# Side-chain replacements in a nanobody against acylphosphatase

The binder covers a patch of Ignavibacteriales acylphosphatase formed by two helices, a strand and nearby loops, including the N-terminal segment. The surface mixes hydrophobic and charged side chains.

Target sequence: MENGIKEGRIEIIIKGIVQGVGFRYYILRKANNLKLNGFVRNLDNGDVQIVAEGEKYLLDELINYAKVGPISSSIKSCSVVLSEFKNEFKNFEVRF

Starting nanobody sequence: EVQLVESGGGLVQAGGSLRLSCVASGITLSEALLAWYRQPPGNERDWVATISKDRTLYADSVKGRFTVSRDNAKNTLYLQMNSLEPEDTATYYCWDHESRIWGQGTLVTVSS

Co-folded model of the target and the binder:
């Protein structure tokens, strides 16, 4: 029974010095600790994309981690789009 | 088999304190994502607090008043509730995110 469980989906686009700085690994570790499912990947334009599903309050925490980033990163912007939970993913992975 | 057993509920006057316990079996508490939810009479369950490997998280309505913690040796999750208000009256449940198992709940009644 999922009484009281409020799930959702987010997409985060992160701009800045965010590739080649351990960003994907940083996100993978945080998402796994939060038991969120989805993926993180580098985009051809230099951005990082995160798609995640799970409980809304845990998704909020992942957003907070994404806004900080790993020590070597320099974040210019962090855009977040919320959407309906689709149960699309069974784990959290790095995509290429 | 995952089991969660809550205890420590009861009747308390507004302003008082209670500590709830959730004894877990079948999980490694130090690696678990565990939460407290509460269900006020006639309402749906609401999230209260969560403990993960890295940190603790709280609903806005309980921040500063409630503290979640764990004792890995006893495989027990705690909820320390201070400055209780009548609106905190609810059955409190322990929830394990990975197994999706609920405990049976423990009733907290806060009287004015």
């Amino acid at each position: 029974m999922e009484n009281g469980i409020k799930e959702g989906r987010i997409e985060i686009i992160i701009k800045g010095i965010v590739q080649g700085v351990g960003f994907r690994y940083y996100i993978l570790r945080k998402a796994n600790n939060l038991k969120l499912n989805g993926f993180v990947r580098n985009l051809d334009n230099g951005d990082v994309q995160i798609v995640a599903e799970g409980e809304k309050y845990l998704l909020d925490e992942l957003i907070n981690y994404a806004k900080v980033g790993p020590i070597s990163s320099s974040i210019k912007s962090c855009s977040v789009v919320l959407s309906e939970f689709k149960n699309e993913f069974k784990n959290f992975e790095v995509r290429f | 088999e995952v089991q969660l057993v809550e205890s420590g509920g009861g009747l308390v006057q507004a302003g008082g304190s209670l500590r709830l316990s959730c004894v877990a079996s079948g999980i490694t508490l130090s690696e678990a994502l565990l939460a407290w939810y509460r269900q006020p009479p006639g309402n749906e369950r609401d999230w209260v607090a969560t403990i993960s490997k890295d940190r603790t998280l709280y609903a806005d309505s309980v921040k500063g008043r409630f503290t979640v913690s764990r004792d890995n040796a006893k495989n027990t999750l705690y909820l320390q509730m201070n400055s209780l208000e009548p609106e905190d009256t609810a059955t409190y449940y322990c929830w394990d995110h990975e197994s999706r198992i609920w405990g049976q709940g423990t009733l907290v009644t806060v009287s004015s």

Numbering is sequential along each chain and follows no antibody scheme. At the start, the binder's CDR1 lies against target L34, K35 and L58, while CDR2 meets target N33, Y57 and E61. CDR3 reaches target E2, I5, K35 and E55, and framework residues add further contacts.

All structures and binding changes are computed, coming from a model's assessment of each variant's interface rather than from experiment. Each trial alters the reference, meaning the best design so far, and is compared with it. Replacement positions always refer to the binder.

## Trial 1

Replacing A with H at position 35 probably makes binding far looser than in the starting design. This CDR1 alanine only grazes target Y57, and the histidine variant has no reliable pose. An imidazole ring may need more room than the site offers.

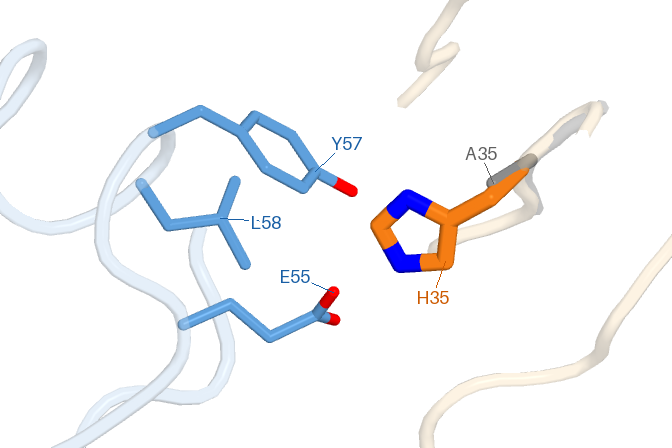
A to H at position 35, overlaid on the reference pose near target E55, Y57 and L58, with the old side chain gray, the new one orange and target residues blue. Throughout, dashed lines are the polar contacts of just the one model drawn; the description keeps to bonds found in a majority of the models.

## Trial 2

With T to L at position 50, predicted affinity falls sharply. The CDR2 threonine both packs against target Y57 and hydrogen-bonds to it, whereas the variant cannot be placed with confidence. Leucine is larger and has no hydroxyl, so crowding and the missing hydrogen bond are both plausible causes.

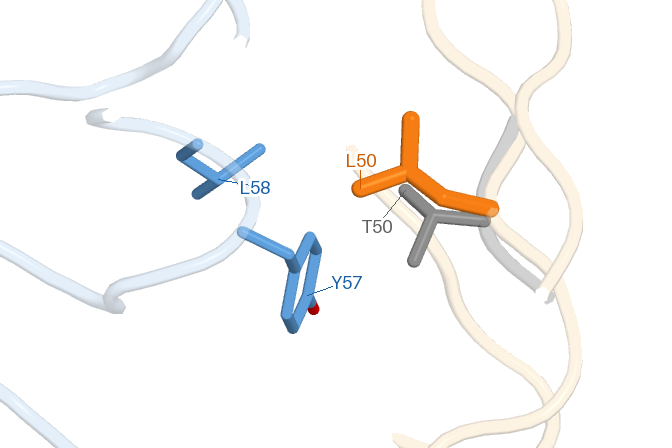
T to L at position 50, with target Y57 and L58.

## Trial 3

Introducing L to F at position 33, D to Q at position 54 and H to R at position 97 greatly lowers predicted affinity. In the reference, binder L33 rests on target L34, K35 and L58, binder D54 hydrogen-bonds to target N33, and binder H97 contacts target K35 and E55. The variant has no dependable pose, and this trial alone cannot single out a cause.

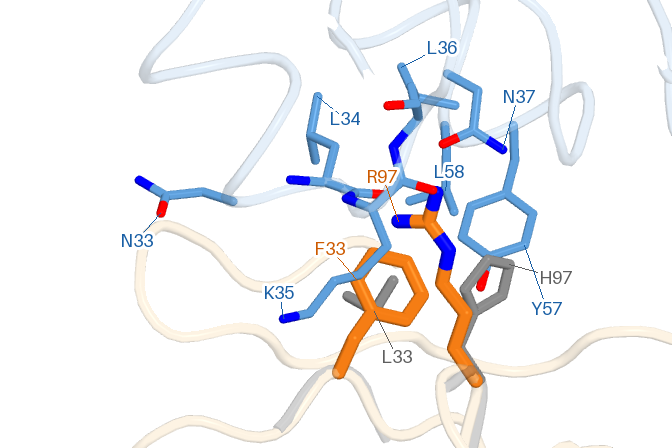
L to F at position 33 and H to R at position 97, overlaid on the reference pose near target L34, K35 and L58.

## Trial 4

The next variant combines L to F at position 33, H to R at position 97 and E to D at position 98. Its predicted affinity is higher, and it becomes the reference.

Binder F33 covers the same target residues as the leucine, and D98 keeps the salt bridge to target K35. Binder R97 forms a salt bridge with target E55, where histidine made a hydrogen bond, and also hydrogen-bonds to the backbone of target K35. Binder Y37 loses its hydrogen bond to target E55. The new charge pair may help, but the replacements are not separated here.

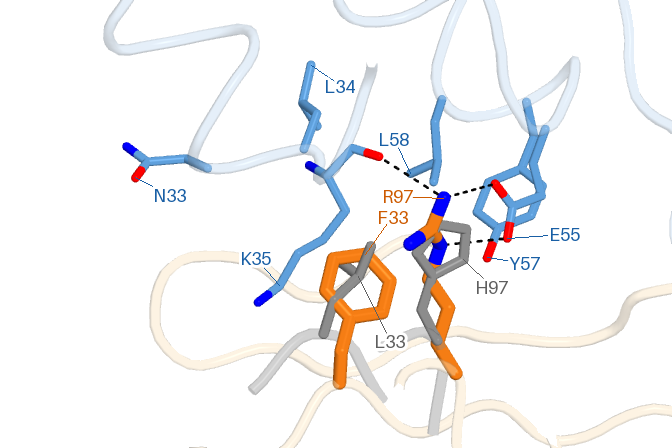
L to F at position 33 and H to R at position 97, with target L34, K35, E55 and L58.

## Trial 5

D to Q at position 54 probably leaves binding much weaker than in the reference. The aspartate hydrogen-bonds to target N33, and no convincing pose emerges with glutamine. Glutamine can also form hydrogen bonds, so its extra length or lack of charge may be the difficulty. This replacement could by itself account for the loss in trial 3.

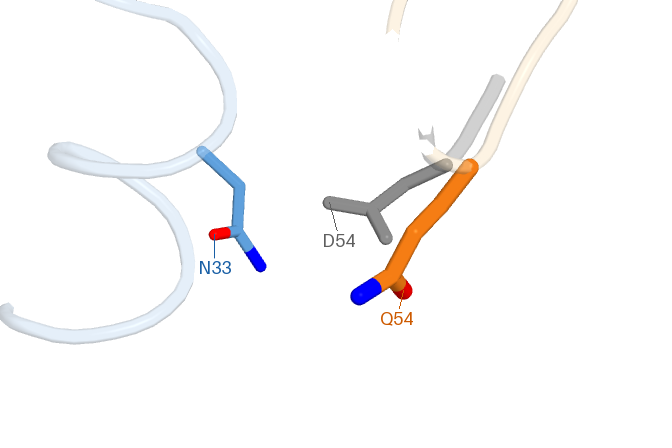
D to Q at position 54, overlaid on the reference pose beside target N33.

## Trial 6

Under F to L at position 33, modelled affinity hardly moves, and the reference keeps F33. Both side chains lie against target L34, K35 and L58. Elsewhere, binder D54 gains packing with target N33, binder D98 with target K35, and binder R100 adds a salt bridge to target E7. Either hydrophobic residue appears adequate, which suggests that the gain in trial 4 comes from position 97, position 98 or both.

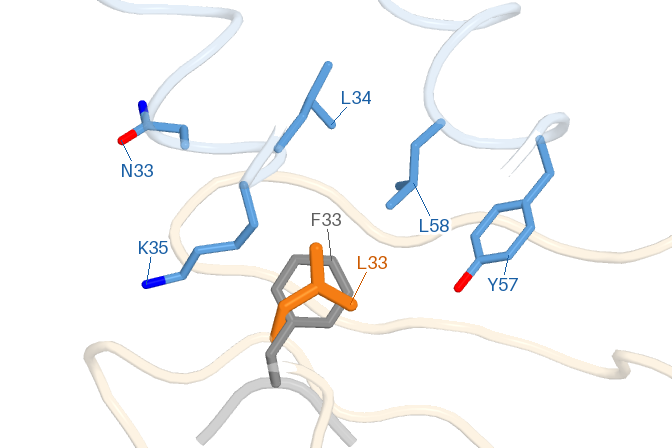
F to L at position 33, with target L34, K35 and L58.

## Trial 7

Introducing L to Y at position 57 markedly reduces predicted affinity. The binder's leucine packs against target Y57 and E61. The new tyrosine keeps E61 but trades target Y57 for L34, and binder D54 loses its hydrogen bond to target N33. The larger, rigid ring may disturb how CDR2 sits on the helices.

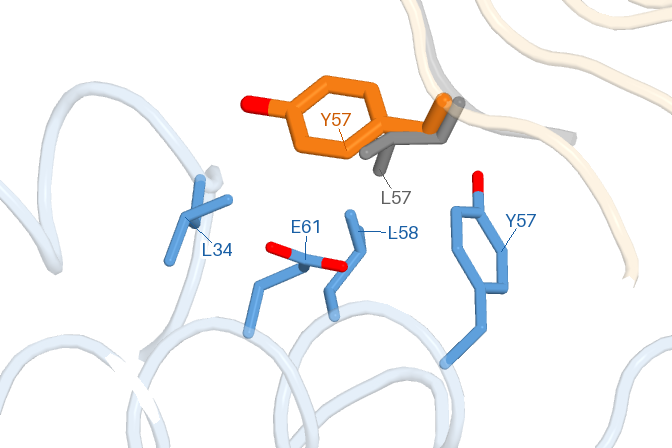
L to Y at position 57, with target L34, Y57, L58 and E61.

## Trial 8

Here F to W at position 33 accompanies D to L at position 54 and L to M at position 57. Predicted affinity is far lower, and the binder's placement is uncertain. The replacements enlarge the ring against target L34, K35 and L58, remove the polar partner of target N33, and put a more flexible chain beside target Y57 and E61. Any of them could contribute.

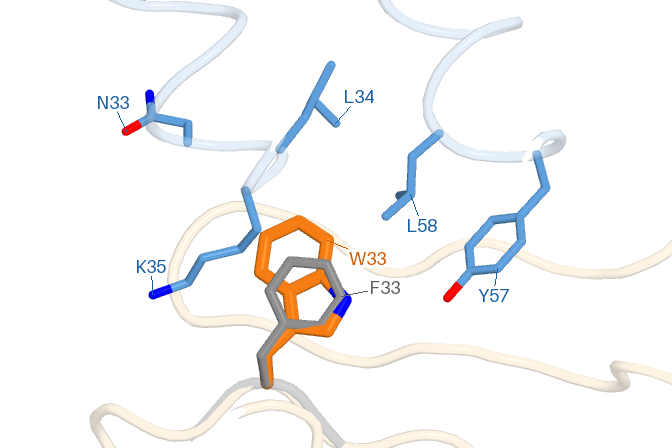
F to W at position 33, overlaid on the reference pose near target L34, K35 and L58.

## Trial 9

R to K at position 97 probably tightens binding, and the variant becomes the reference. Lysine keeps the salt bridge to target E55 and the packing against K35, gives up the hydrogen bond to the K35 backbone, and now touches target L58. Binder Y37 regains its hydrogen bond to target E55. The smaller charged group plausibly lets both binder residues engage that glutamate.

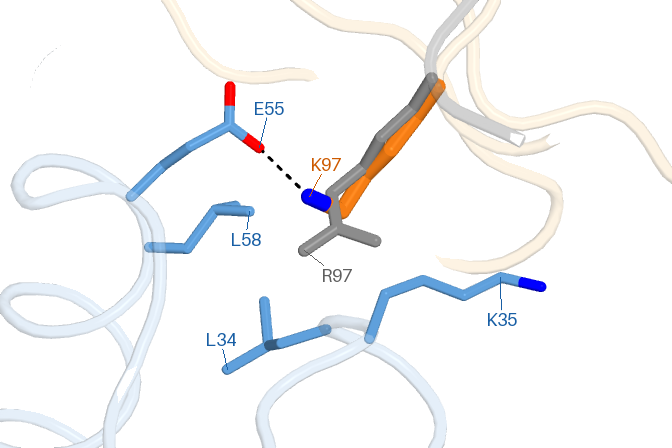
R to K at position 97, with target K35, E55 and L58.

## Trial 10

With F to T at position 33, predicted affinity drops steeply and no trustworthy pose remains. Phenylalanine, like leucine, spans target L34, L58 and the side chain of K35, much of which is hydrocarbon. Threonine is probably too short and polar to cover this patch.

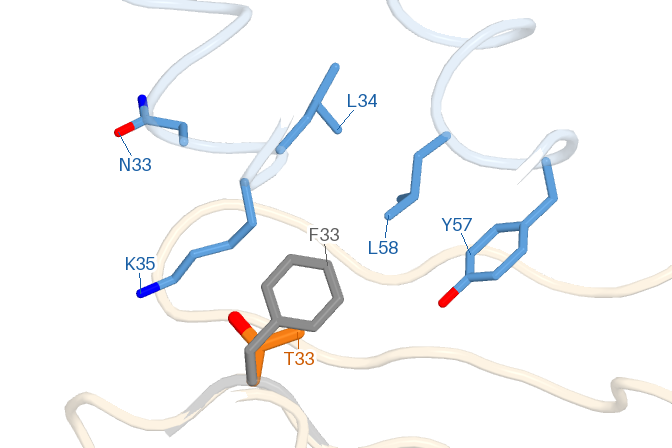
F to T at position 33, overlaid on the reference pose near target L34, K35 and L58.

## Trial 11

Introducing T to R at position 50, D to N at position 54 and R to K at position 55 greatly lowers predicted affinity. In the reference, these positions contact target Y57, N33, and the pair E61 and Y65, respectively. The variant's pose is unreliable. Given trial 2, the bulky arginine at position 50 is a reasonable suspect, although it is not isolated.

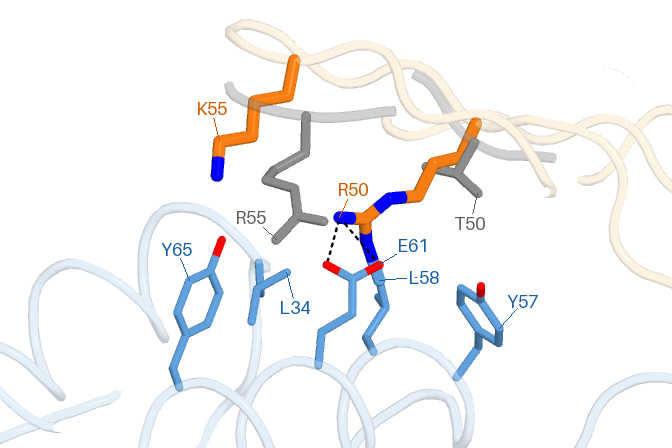
T to R at position 50 and R to K at position 55, with target Y57, E61 and Y65.

## Trial 12

Consider R to K at position 55 alone. Predicted affinity is about the same, and the reference keeps arginine. Lysine reproduces both the salt bridge to target E61 and the hydrogen bond to target Y65. The loss in trial 11 therefore more likely arises at position 50 or 54.

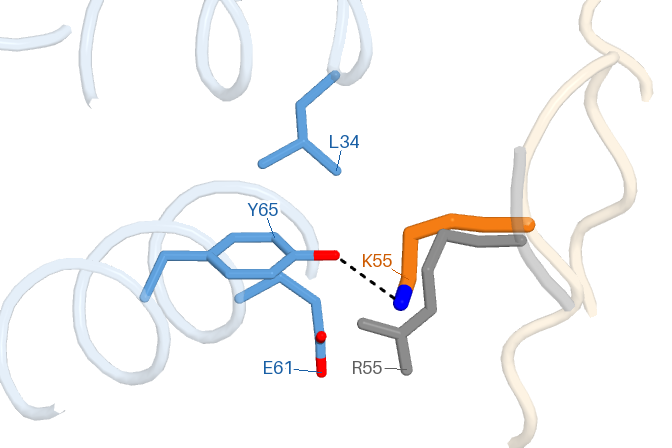
R to K at position 55, with target E61 and Y65.

## Trial 13

A to W at position 35 probably loosens binding a great deal. As with histidine, a slight contact with target Y57 gives way to an uncertain pose. The results with two different rings suggest that there is little spare room around this alanine.

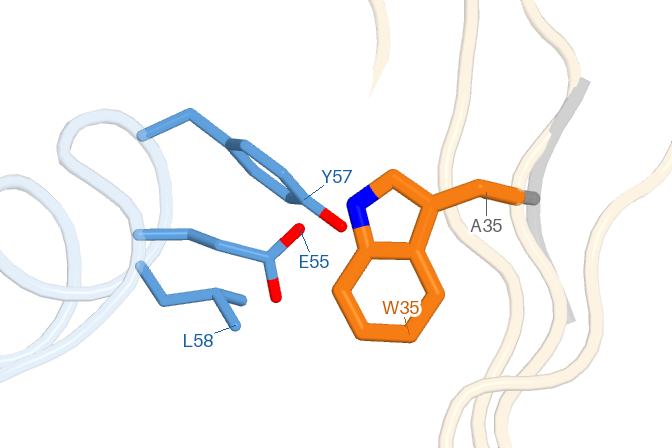
A to W at position 35, overlaid on the reference pose near target E55, Y57 and L58.

## Trial 14

Under R to F at position 55, predicted affinity rises, and the variant is carried forward as the reference. Phenylalanine gives up the salt bridge to target E61 and the hydrogen bond to Y65, packing instead against target L34 and L58. It thus joins binder F33 on the hydrophobic patch, and burying these leucines may be worth more than polar contacts that compete with water.

Binder D54 also loses its hydrogen bond to target N33. That bond is apparently dispensable, so its loss alone is unlikely to explain trials 5 and 7.

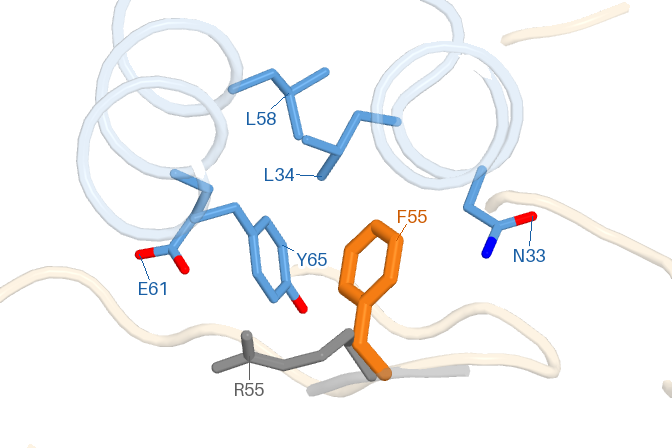
R to F at position 55, with target L34, L58, E61 and Y65.

## Trial 15

Introducing F to R at position 33, D to E at position 54 and R to Y at position 100 sharply lowers predicted affinity. Binder R33 trades the hydrophobic packing for a salt bridge to target E55. Binder E54 shifts from target N33 to a salt bridge with K35, while Y100 loses the arginine's bridge to target E2 and finds no steady partner.

Elsewhere, binder D46 loses its salt bridge to target K6, and binder K97 and D98 lose their contacts with target K35. The new charge pairs seem not to compensate, though the blame cannot be divided among the replacements.

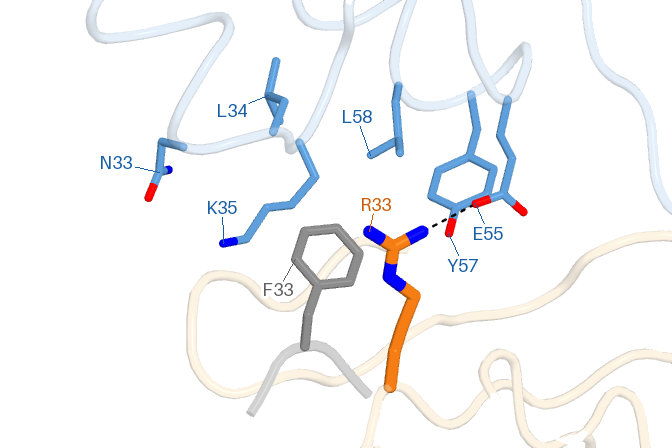
F to R at position 33, with target L34, K35, E55 and L58.

## Trial 16

With D to Q at position 98, predicted affinity is neither clearly raised nor lowered, so D98 stays. The salt bridge to target K35 disappears, and glutamine makes no consistent target contact. This charge pair appears to contribute little.

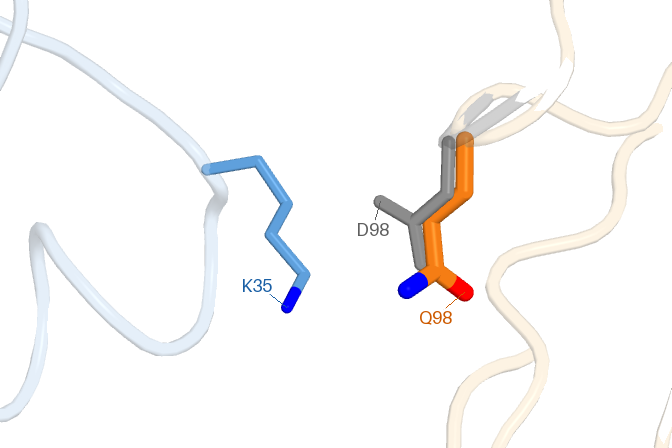
D to Q at position 98, with target K35.

## Trial 17

W to Y at position 95 is probably indistinguishable from the reference in binding, and W95 is retained. Both rings pack against target I5, and binder K97 gains a contact with target L58 in the variant. The smaller aromatic side chain seems sufficient to cover the isoleucine.

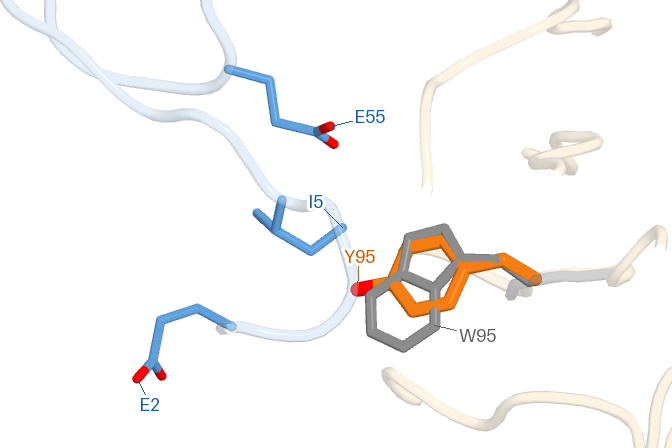
W to Y at position 95, with target E2, I5 and E55.

## Trial 18

Under F to M at position 55, L to F at position 57 and K to D at position 97, predicted affinity falls a long way, with no credible pose. The original residues contact target L34 and L58, Y57 and E61, and K35 and E55, respectively. Aspartate could repel target E55, and a ring at position 57 recalls trial 7, but neither effect is isolated.

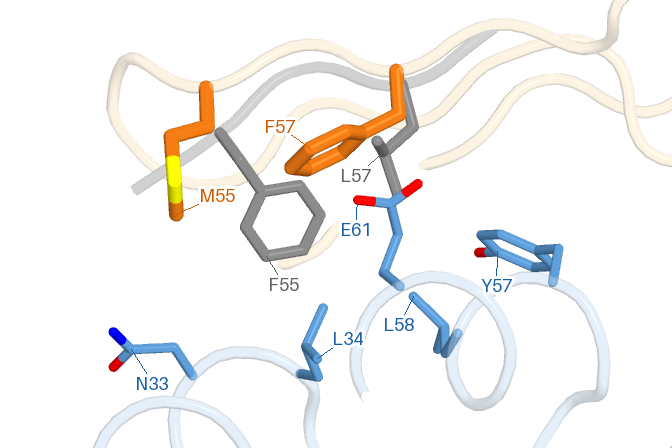
F to M at position 55 and L to F at position 57, overlaid on the reference pose near target L34, Y57, L58 and E61.

## Trial 19

Introducing F to L at position 55 leaves predicted affinity roughly unchanged, and F55 remains. Leucine still packs against target L34 but no longer reaches L58. Hydrophobic contact with L34 may therefore matter more than aromatic character.

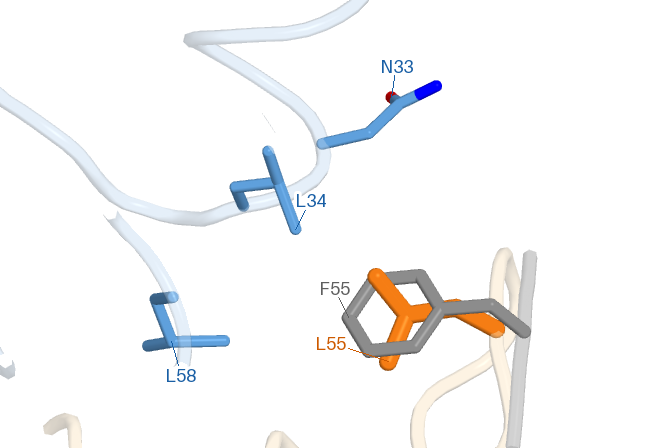
F to L at position 55, with target N33, L34 and L58.

## Final design and the target's preferences

The best design overall is the trial 14 variant, with sequence: EVQLVESGGGLVQAGGSLRLSCVASGITLSEAFLAWYRQPPGNERDWVATISKDFTLYADSVKGRFTVSRDNAKNTLYLQMNSLEPEDTATYYCWDKDSRIWGQGTLVTVSS

It carries L to F at position 33, R to F at position 55, H to K at position 97 and E to D at position 98. Its interface is modelled with confidence, and its predicted binding is far stronger than that of the starting design.

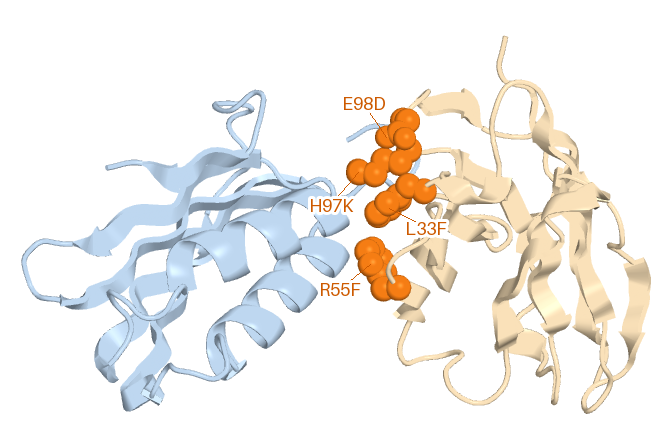
The final complex, with the target pale blue, the binder pale orange and side chains that differ from the start as orange spheres.

The predictions favor hydrophobic cover of target L34 and L58, with phenylalanine or leucine at binder positions 33 and 55. Beside this patch, they favor a positive charge at binder position 97 facing target E55, with lysine preferred to arginine. Around target Y57, they favor retaining binder A35, T50 and L57, and beside target N33, binder D54.

Either tryptophan or tyrosine at binder position 95 suits target I5, and the charge at position 98 appears optional. Binder framework residues Y37, E44, R45, D46, W47 and W102 also contact the target, but their importance is untested.

The predictions argue against larger side chains at binder positions 35, 50 and 57, threonine at position 33 and glutamine at position 54. Overall, they favor a close fit on the hydrophobic patch and a well-placed partner for target E55 over simply adding charge pairs.